Designing a minibinder against a dual specificity protein phosphatase

The surface covered by the binder was made mostly of loops, with short stretches of helix beside them, and it mixed aromatic and aliphatic side chains with charged groups and exposed backbone. It belonged to the target, a vertebrate dual specificity protein phosphatase.

Target sequence: GIFLLTENRNRSYSHSENSAASPASPSAKDIEKILYGGKRFGNHVDEVWPNLFIGDMSVANDRYSLWKLGITHVVNAAHGKTHCQGSHYFYGSTVDYYGVPADDSPSFDLSRYFFPSAEYIHNALDTTTRVLVHCAVGVSRSASIVLAYLMIHHNYTLLDAINKVKERRWIFPNRGFLKQLHALDTKLKTTA

Starting binder, 64 residues: MKNKTYEEFKEIAEKYLIEDEINLLFQLFELSDDKDYREIFTKYAKRFIKDPKILNKMLKEVFE

Predicted complex (target, then binder):
């Protein structure tokens, strides 16, 4: 048989069945309501996708815990913010570091970091490495970056990405980030 | 507590919590049903405040 590079075809197959009823995608407000009903607050760190972790500042500031988890790559979604100590200097040569200087504010444009951070995560996970994505609390900024990664590189809709992550960790991106993720979802559907 | 503005809540809460924690709790407060306010708030605030005496002090200031 002929080998076909069908990245677009795979994305079609992955999501066409899920949208067969062709209802409008859930709004950012609909998603907020889904997330509000989450069960319990997760651990300080949770593995939400193979070798990909979401965590808070306490685990990120604890290099011994990161070593025990085998974390070799850190995405700090609160780079330079109070209480998040991460930097190239903090982790040194043993942990690769990627800083996103995001405020947890509905007015902060996190979306300009979606593709670069997703590419960083994708490249790291393409090997046997383990990646932590964190912010101060580990429910909004870091969760939004992980959701964007799943949408961009694994062809998930926003709702499917949320359902996947909430199996392992309660997340609650702020209203602005949900709108930005919803816009990404629309963009990926129309350009696929 | 339902009638507090963000600024009124922050003035109380910043004695105990960092801004990221305050913002999360206020967002949850805005979405909660009135009948369960204190229970829901307490549930999530326990993550951020480990000392029960300090937690109870904050709860009294927020809800009383």
């Amino acid at each position: 048989g002929i080998f076909l590079l069908t990245e677009n075809r795979n994305r079609s197959y992955s999501h066409s069945e899920n949208s067969a009823a062709s209802p409008a995608s859930p709004s950012a407000k609909d998603i907020e309501k889904i997330l509000y009903g989450g069960k319990r607050f997760g651990n300080h760190v949770d593995e939400v996708w193979p070798n990909l972790f979401i965590g808070d500042m306490s685990v990120a500031n604890d290099r011994y815990s990161l070593w025990k988890l085998g974390i070799t790559h850190v995405v700090n979604a609160a780079h330079g913010k109070t209480h998040c100590q991460g930097s190239h200097y903090f982790y040194g040569s043993t942990v690769d570091y990627y800083g996103v200087p995001a405020d947890d504010s509905p007015s902060f444009d996190l979306s300009r970091y979606f593709f670069p951070s997703a590419e960083y995560i994708h490249n790291a996970l393409d090997t046997t490495t383990r990646v932590l994505v964190h912010c101060a609390v580990g429910v909004s900024r870091s969760a939004s970056i992980v959701l964007a990664y799943l949408m961009i590189h694994h062809n998930y809709t926003l709702l499917d990405a949320i359902n996947k992550v909430k199996e392992r960790r309660w997340i609650f991106p702020n209203r602005g980030f949900l709108k930005q993720l919803h816009a990404l979802d629309t963009k990926l559907k129309t350009t696929a | 507590m339902k009638n507090k503005t963000y600024e009124e809540f922050k003035e109380i809460a910043e004695k105990y919590l960092i801004e990221d924690e305050i913002n999360l709790l206020f967002q949850l407060f805005e979405l909660s049903d009135d009948k369960d306010y204190r229970e829901i708030f307490t549930k999530y605030a326990k993550r951020f405040i480990k000392d029960p005496k300090i937690l109870n002090k904050m709860l009294k200031e927020v809800f009383e």

All the structures and binding effects described here were computed, and however reasonable they look, none was measured.

The binder met this surface mainly with its second and third helices. On helix 2, Leu24, Leu28 and Leu31 lay across a patch that included target Tyr36, Trp170 and Phe172, while binder Asp20 paired with target Arg141. On helix 3, Tyr44, Arg47 and Phe48 gathered around target Phe41. Binder Ile18, in a loop, rested on target Met57 and His83. Each mutant was made from, and compared with, the working design, meaning the best one up to that point.

1. The bottom line on Q27W/S32K/R47T was far poorer predicted binding. Binder Gln27 had rested on target Phe172 and Asn174, and Ser32, in a binder loop, had only grazed target Tyr36. Binder Arg47 had done more, touching target Phe41, hydrogen bonding to the backbone of Gly42 and Asn43, and pairing with Asp56. The mutant could not be placed reliably on the target. Threonine lacks the reach and charge of arginine, a plausible cost, but the three swaps could not be judged separately.

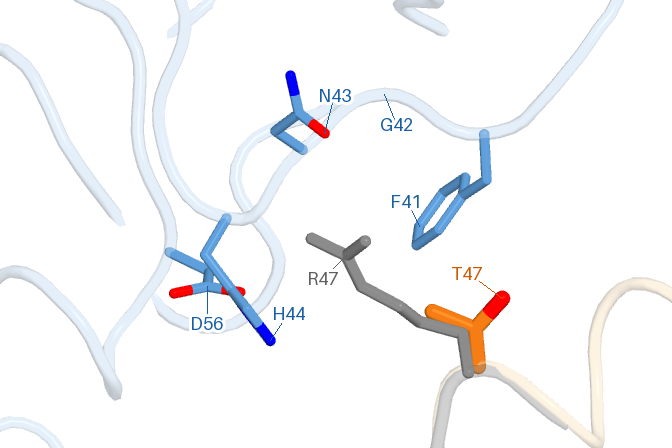
R47T overlaid on the working design's pose near target Phe41, Gly42, Asn43 and Asp56, with the old side chain gray, the new one orange and target residues blue. Here and below, any dashes link polar atoms that lie close in one sampled model; the text counts only contacts that most of the models share.

2. Binding with E21R/L28R was predicted to worsen sharply. Binder Glu21 had scarcely reached target Val137, whereas binder Leu28 had sat among target Tyr36, Trp170 and Phe172. No dependable bound arrangement emerged. The likelier culprit was the arginine at position 28, since burying a charge where a leucine fitted is expensive, although neither swap was tested alone.

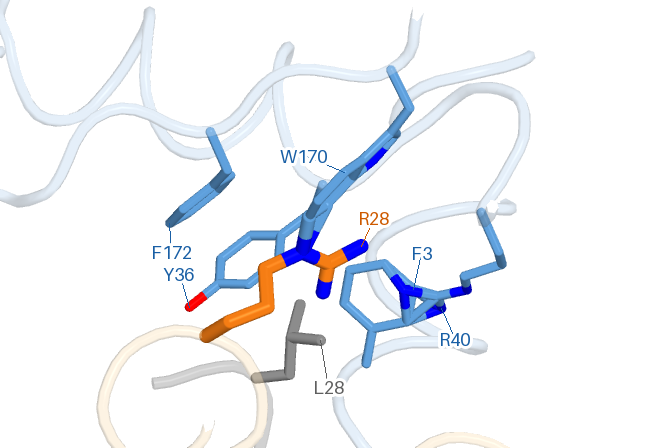
L28R beside target Tyr36, Arg40, Trp170 and Phe172.

3. The computed effect of L31F/S32A/R47K on binding was about neutral, so the starting sequence remained the working design. Binder Phe31 kept the leucine's contacts with target Glu32 and Tyr36 but traded Phe172 for Lys33, and binder Ala32 made no lasting contact. Binder Lys47 gave up the arginine's packing, hydrogen bonds and salt bridge while staying near the like charge of target Arg169. Meanwhile binder Lys43 settled on target Phe41. That may have compensated, but the contacts did not fully explain why the losses cost so little.

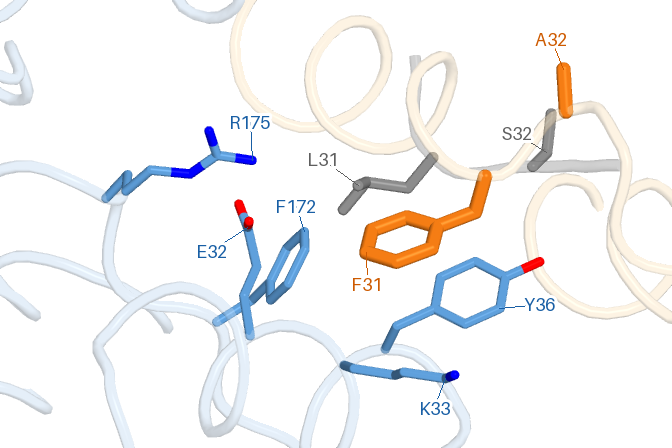
L31F and S32A with target Glu32, Lys33, Tyr36 and Phe172.

4. The binder bearing D20S/L24S/D33N was expected to stick far less well than the working design, and its position on the target was uncertain. Binder Asp20 had touched target Ala136 as well as pairing with Arg141, and binder Leu24 had nestled against target Phe41, Val139, Trp170 and Phe172. Binder Asp33 had no steady partner. The two small, neutral serines presumably removed both a charge pair and a hydrophobic anchor from helix 2.

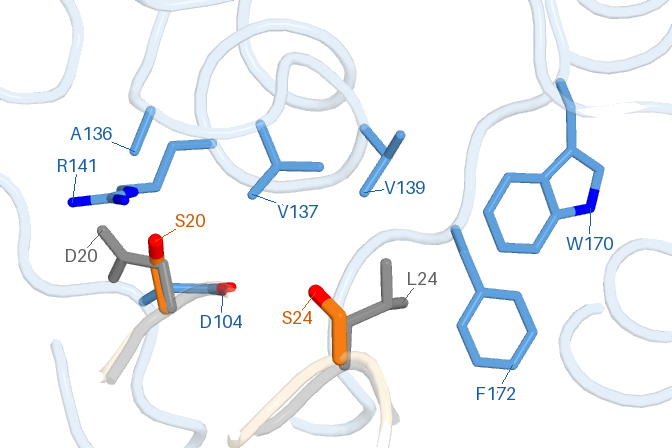
L24S and D20S overlaid on the working design's pose, with target Ala136, Val139, Arg141, Trp170 and Phe172.

5. Consider D20K/I40M/Y44H, which greatly weakened modelled binding and left no trustworthy docking. The lysine put a positive charge where binder Asp20 had faced target Arg141, so repulsion was a reasonable suspicion. However, binder Tyr44, which had leaned on target Phe41 and Trp170, also became a smaller, more polar histidine. Binder Ile40 had only brushed target Tyr36.

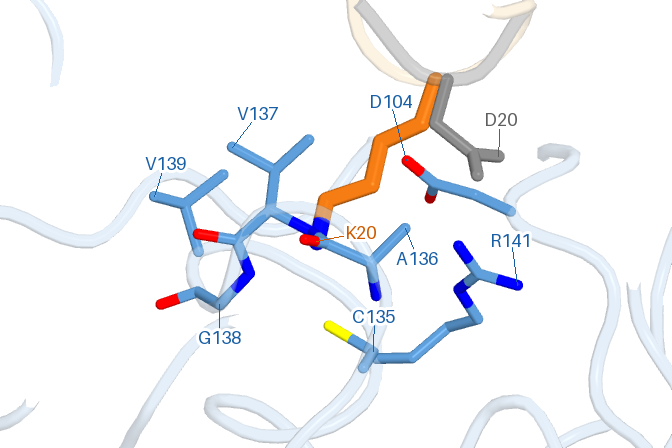
D20K overlaid on the working design's pose, with target Asp104, Ala136 and Arg141.

6. For D20N/R47K, the bottom line was much poorer predicted binding, with no well-defined complex. Both swaps look conservative, yet each altered a binder residue that had formed a salt bridge, Asp20 with target Arg141 and Arg47 with target Asp56. Because R47K had been tolerated in mutant 3, suspicion fell on the lost negative charge at position 20, or on losing both pairs together.

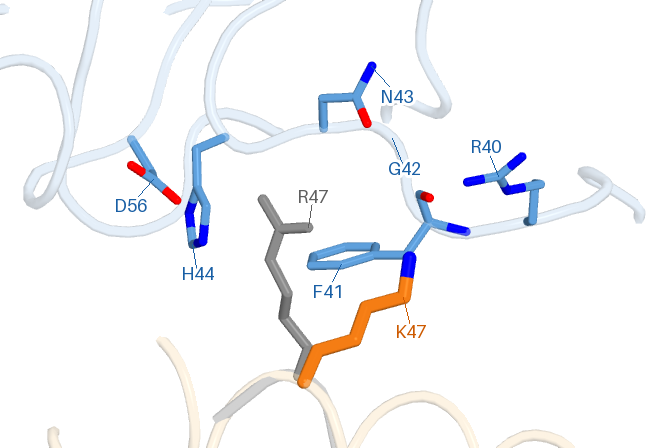
R47K overlaid on the working design's pose, with target Phe41, Gly42, Asn43 and Asp56.

7. Binding with L24A/F48L/K53I worsened in the prediction, and the mutant found no convincing seat on the target. Alanine cut away most of binder Leu24, and leucine replaced the binder Phe48 ring that had touched target Phe41 and Val137. Binder Lys53, on helix 4, had made no regular contact. Lost hydrophobic packing was the simplest reading, and the starting design was kept.

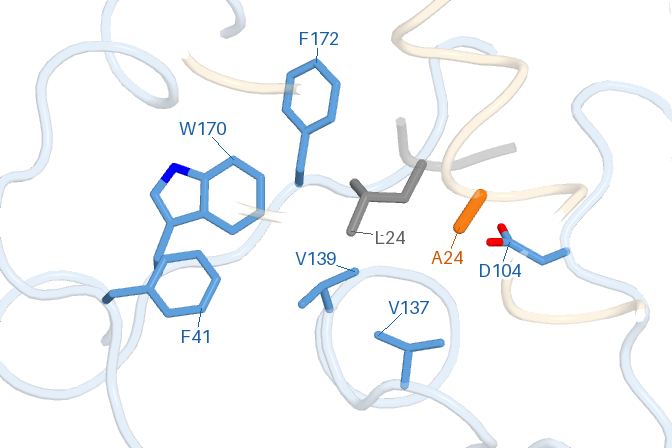
L24A among target Phe41, Val139, Trp170 and Phe172.

8. The effect of Q27R/K50S on predicted binding was favorable, and this mutant became the working design. Binder Arg27 lay against target Phe172 and Asn174, as the glutamine had, and added hydrogen bonds to the backbone of Phe172 and Pro173. Arginine's long side chain ends in several hydrogen bond donors, which suits exposed carbonyls. Binder position 50 made no stable contact before or after, so Arg27 was the more probable contributor, though it was not isolated. Elsewhere, binder Arg47 slipped off target Phe41.

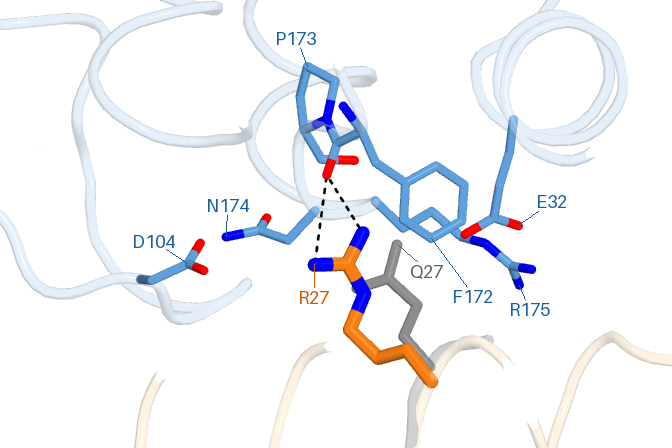
Q27R alongside target Phe172, Pro173 and Asn174.

9. The binder bearing Y44F was computed to stick better than the working design, and the swap was carried forward. Binder Phe44 stayed on target Phe41, and its neighbors adjusted. Binder Leu28 now also reached target Arg40 and Phe41, binder Arg47 returned to Phe41, and binder Ile40 left target Tyr36. Only a hydroxyl had been removed, which suggested that in this setting the plain ring let the two helices close more snugly around target Phe41.

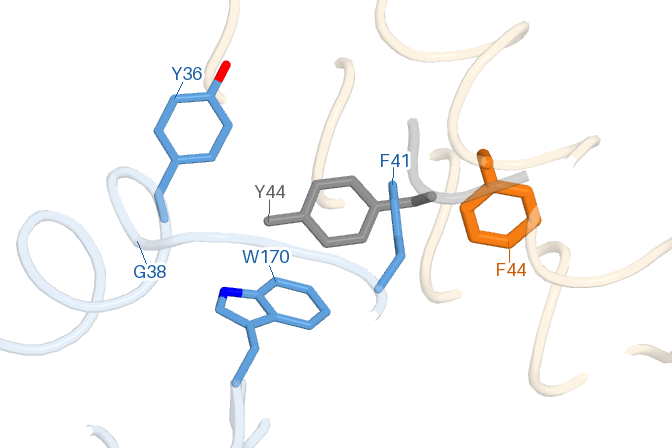
Y44F with target Tyr36, Phe41 and Trp170.

10. Take R47F, which weakened predicted binding and was dropped. In the working design, binder Arg47 lay against target Phe41 and His44, hydrogen bonded to His44 and the Gly42 backbone, and paired with Asp56. The phenylalanine merely rested on target Phe41 and Gly42. It did remove a positive charge from beside target Arg169, but that relief apparently did not repay the lost polar interactions.

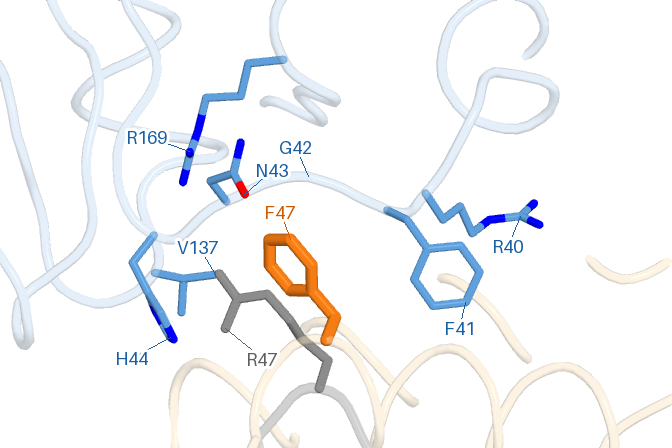
R47F near target Phe41, Gly42, His44 and Arg169.

11. The bottom line on L24S/K43E/R47F was a large fall in predicted binding. Binder Leu24 had pressed on target Val139, Trp170 and Phe172, whereas the serine only skimmed Asp104, Val137 and Val139. Binder position 43 moved from target Phe41 to Arg40, and binder Phe47 lay on target Gly42 and Asn43 without the arginine's polar bonds. Binder Glu21 gained a contact with target Val137, but binder Leu28 and Phe44 both lost target Phe41. The damage exceeded that of R47F alone, plausibly because the leucine anchor had gone too.

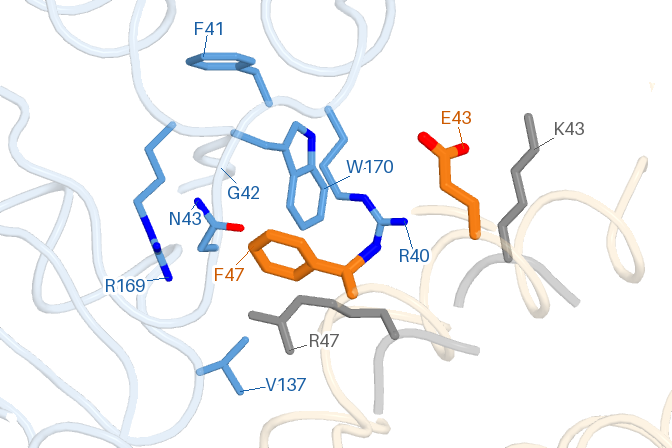
R47F and K43E with target Arg40, Phe41, Gly42 and Asn43.

12. Binding with D20L/L28F/K43I was modelled as far worse, with no reliable placement. Leucine could not replace the salt bridge from binder Asp20 to target Arg141. Phenylalanine brought a bulkier, stiffer group to binder position 28 amid the target's aromatic rings, and isoleucine replaced the binder Lys43 that had lain on target Phe41. Any of these might have contributed.

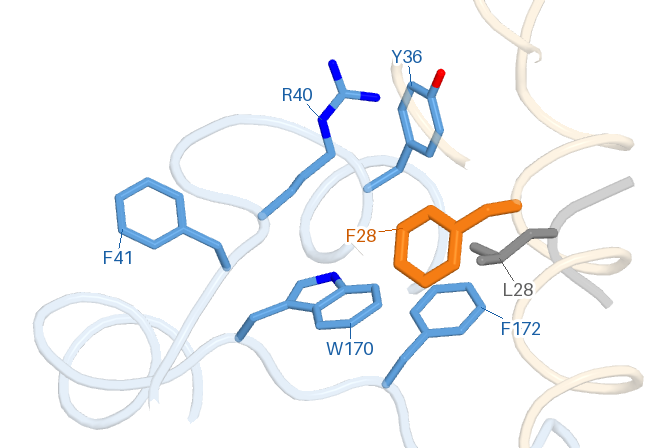
L28F amid target Tyr36, Arg40, Phe41, Trp170 and Phe172.

13. The effect of S32A/K43E/F48A on computed binding was favorable, and all three swaps entered the working design. Binder Ala32 sat against target Tyr36, which the serine had only grazed. Binder Glu43 kept the lysine's contact with target Phe41 and formed a salt bridge with Arg40. Binder Ala48 lost the ring's contacts with target Phe41 and Val137, but perhaps made room, since binder Leu24 now touched Val137 and binder Arg47 hydrogen bonded to its backbone. In exchange, binder Leu24 left target Trp170, binder Arg27 lost a salt bridge to target Glu32, and binder Arg47 lost its hydrogen bond to target His44. The new charge pair was an attractive explanation, but no single swap could be credited.

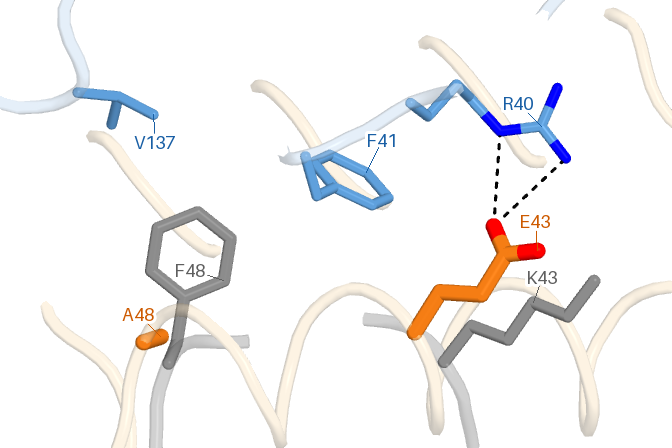
K43E and F48A with target Arg40, Phe41 and Val137.

14. The binder bearing F44Y was predicted to stick about as well as the working design, which kept its phenylalanine. Binder Tyr44 retained target Phe41 and also reached Val137. Binder Arg47 traded its hydrogen bond to the target Val137 backbone for bonds to the Phe41 and Asn43 backbone, and touched His44. The advantage of phenylalanine in mutant 9 thus seemed to depend on context, and the smaller binder Ala48 may have given the tyrosine room.

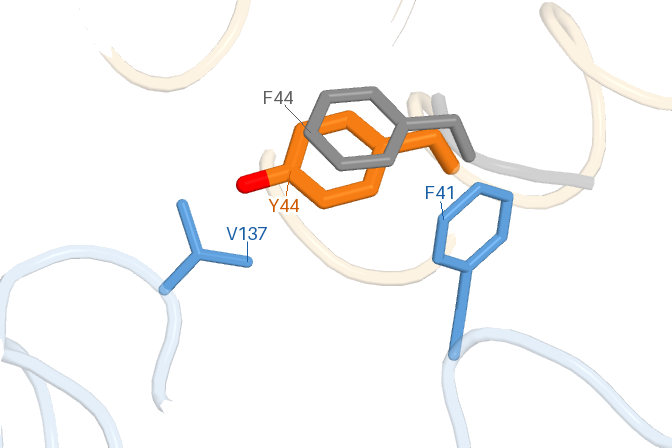
F44Y next to target Phe41 and Val137.

15. Consider R27Q/E43F/F44Y, which made predicted binding far worse and shifted the binder on the target. Binder Gln27 engaged target Arg175 in place of Phe172, Pro173 and Asn174. Binder Phe43 touched target Arg40, Phe41 and Trp170 but could form no salt bridge, and binder Tyr44 sat on target Val137 instead of Phe41. Binder Asp20 left target Ala136 for Asp104, close to the like charge of Asp103, while binder Ile18 and Leu24 lost target Met57 and Val137, respectively. Since F44Y alone had been neutral, the swaps at 27 and 43 were the natural suspects.

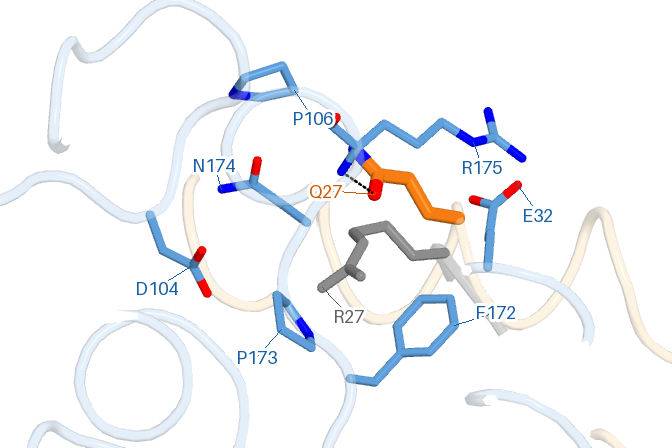
R27Q with target Phe172, Pro173, Asn174 and Arg175.

16. For L28F, the bottom line was much poorer predicted binding. The ring kept the leucine's contacts with target Tyr36, Arg40, Phe41 and Trp170 but lost Phe172, while binder Arg27 regained its salt bridge with target Glu32. Such modest changes hardly accounted for so large a drop. The site probably suited the shape of a branched leucine better than that of a broad, flat ring.

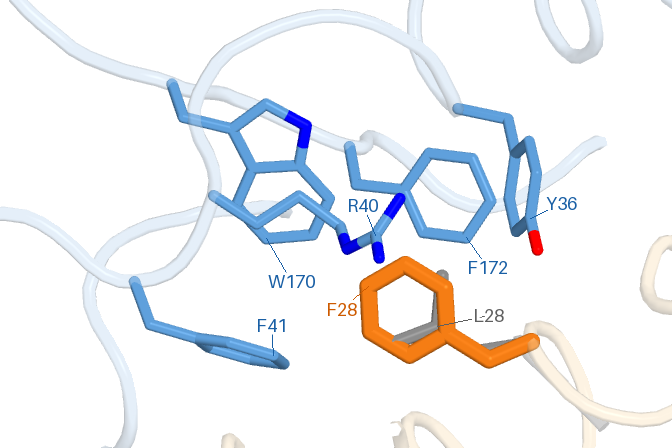
L28F surrounded by target Tyr36, Arg40, Phe41, Trp170 and Phe172.

The best design overall was mutant 13, which carried Q27R/S32A/K43E/Y44F/F48A/K50S relative to the start. It was predicted to bind far better than the starting design, with a confidently modelled interface.

Final binder sequence: MKNKTYEEFKEIAEKYLIEDEINLLFRLFELADDKDYREIFTEFAKRAISDPKILNKMLKEVFE

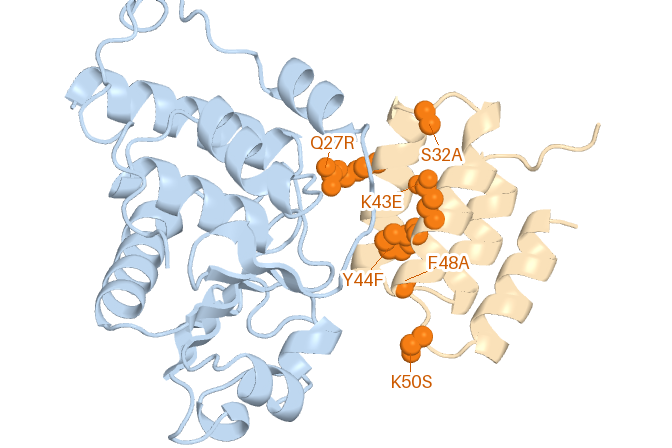
The whole final complex, with the target pale blue, the binder pale orange and the side chains that differ from the start shown as orange spheres.

The predictions favored a binder with an aliphatic center and well-placed charges around it. On helix 2, that meant Leu24 against target Val137, Val139 and Phe172, and Leu28 among target Tyr36, Phe41, Trp170 and Phe172. Binder Leu31 and Ala32 covered target Tyr36, and binder Ile18, never varied, stayed on target Met57 and His83. The favored charges were binder Asp20 for target Arg141, binder Glu43 for target Arg40, binder Arg47 for target Asp56, and binder Arg27 for the target backbone at Phe172 and Pro173. A ring at binder position 44 suited target Phe41, with phenylalanine at least as good as tyrosine, while position 48 could be small.

The clearest things to avoid, each predicted from a single swap, were phenylalanine at binder position 28 and phenylalanine at 47. Less directly, the combined swaps argued against putting a charge at 28, shrinking Leu24, removing the negative charge at 20, or giving up Arg27 and Glu43 together.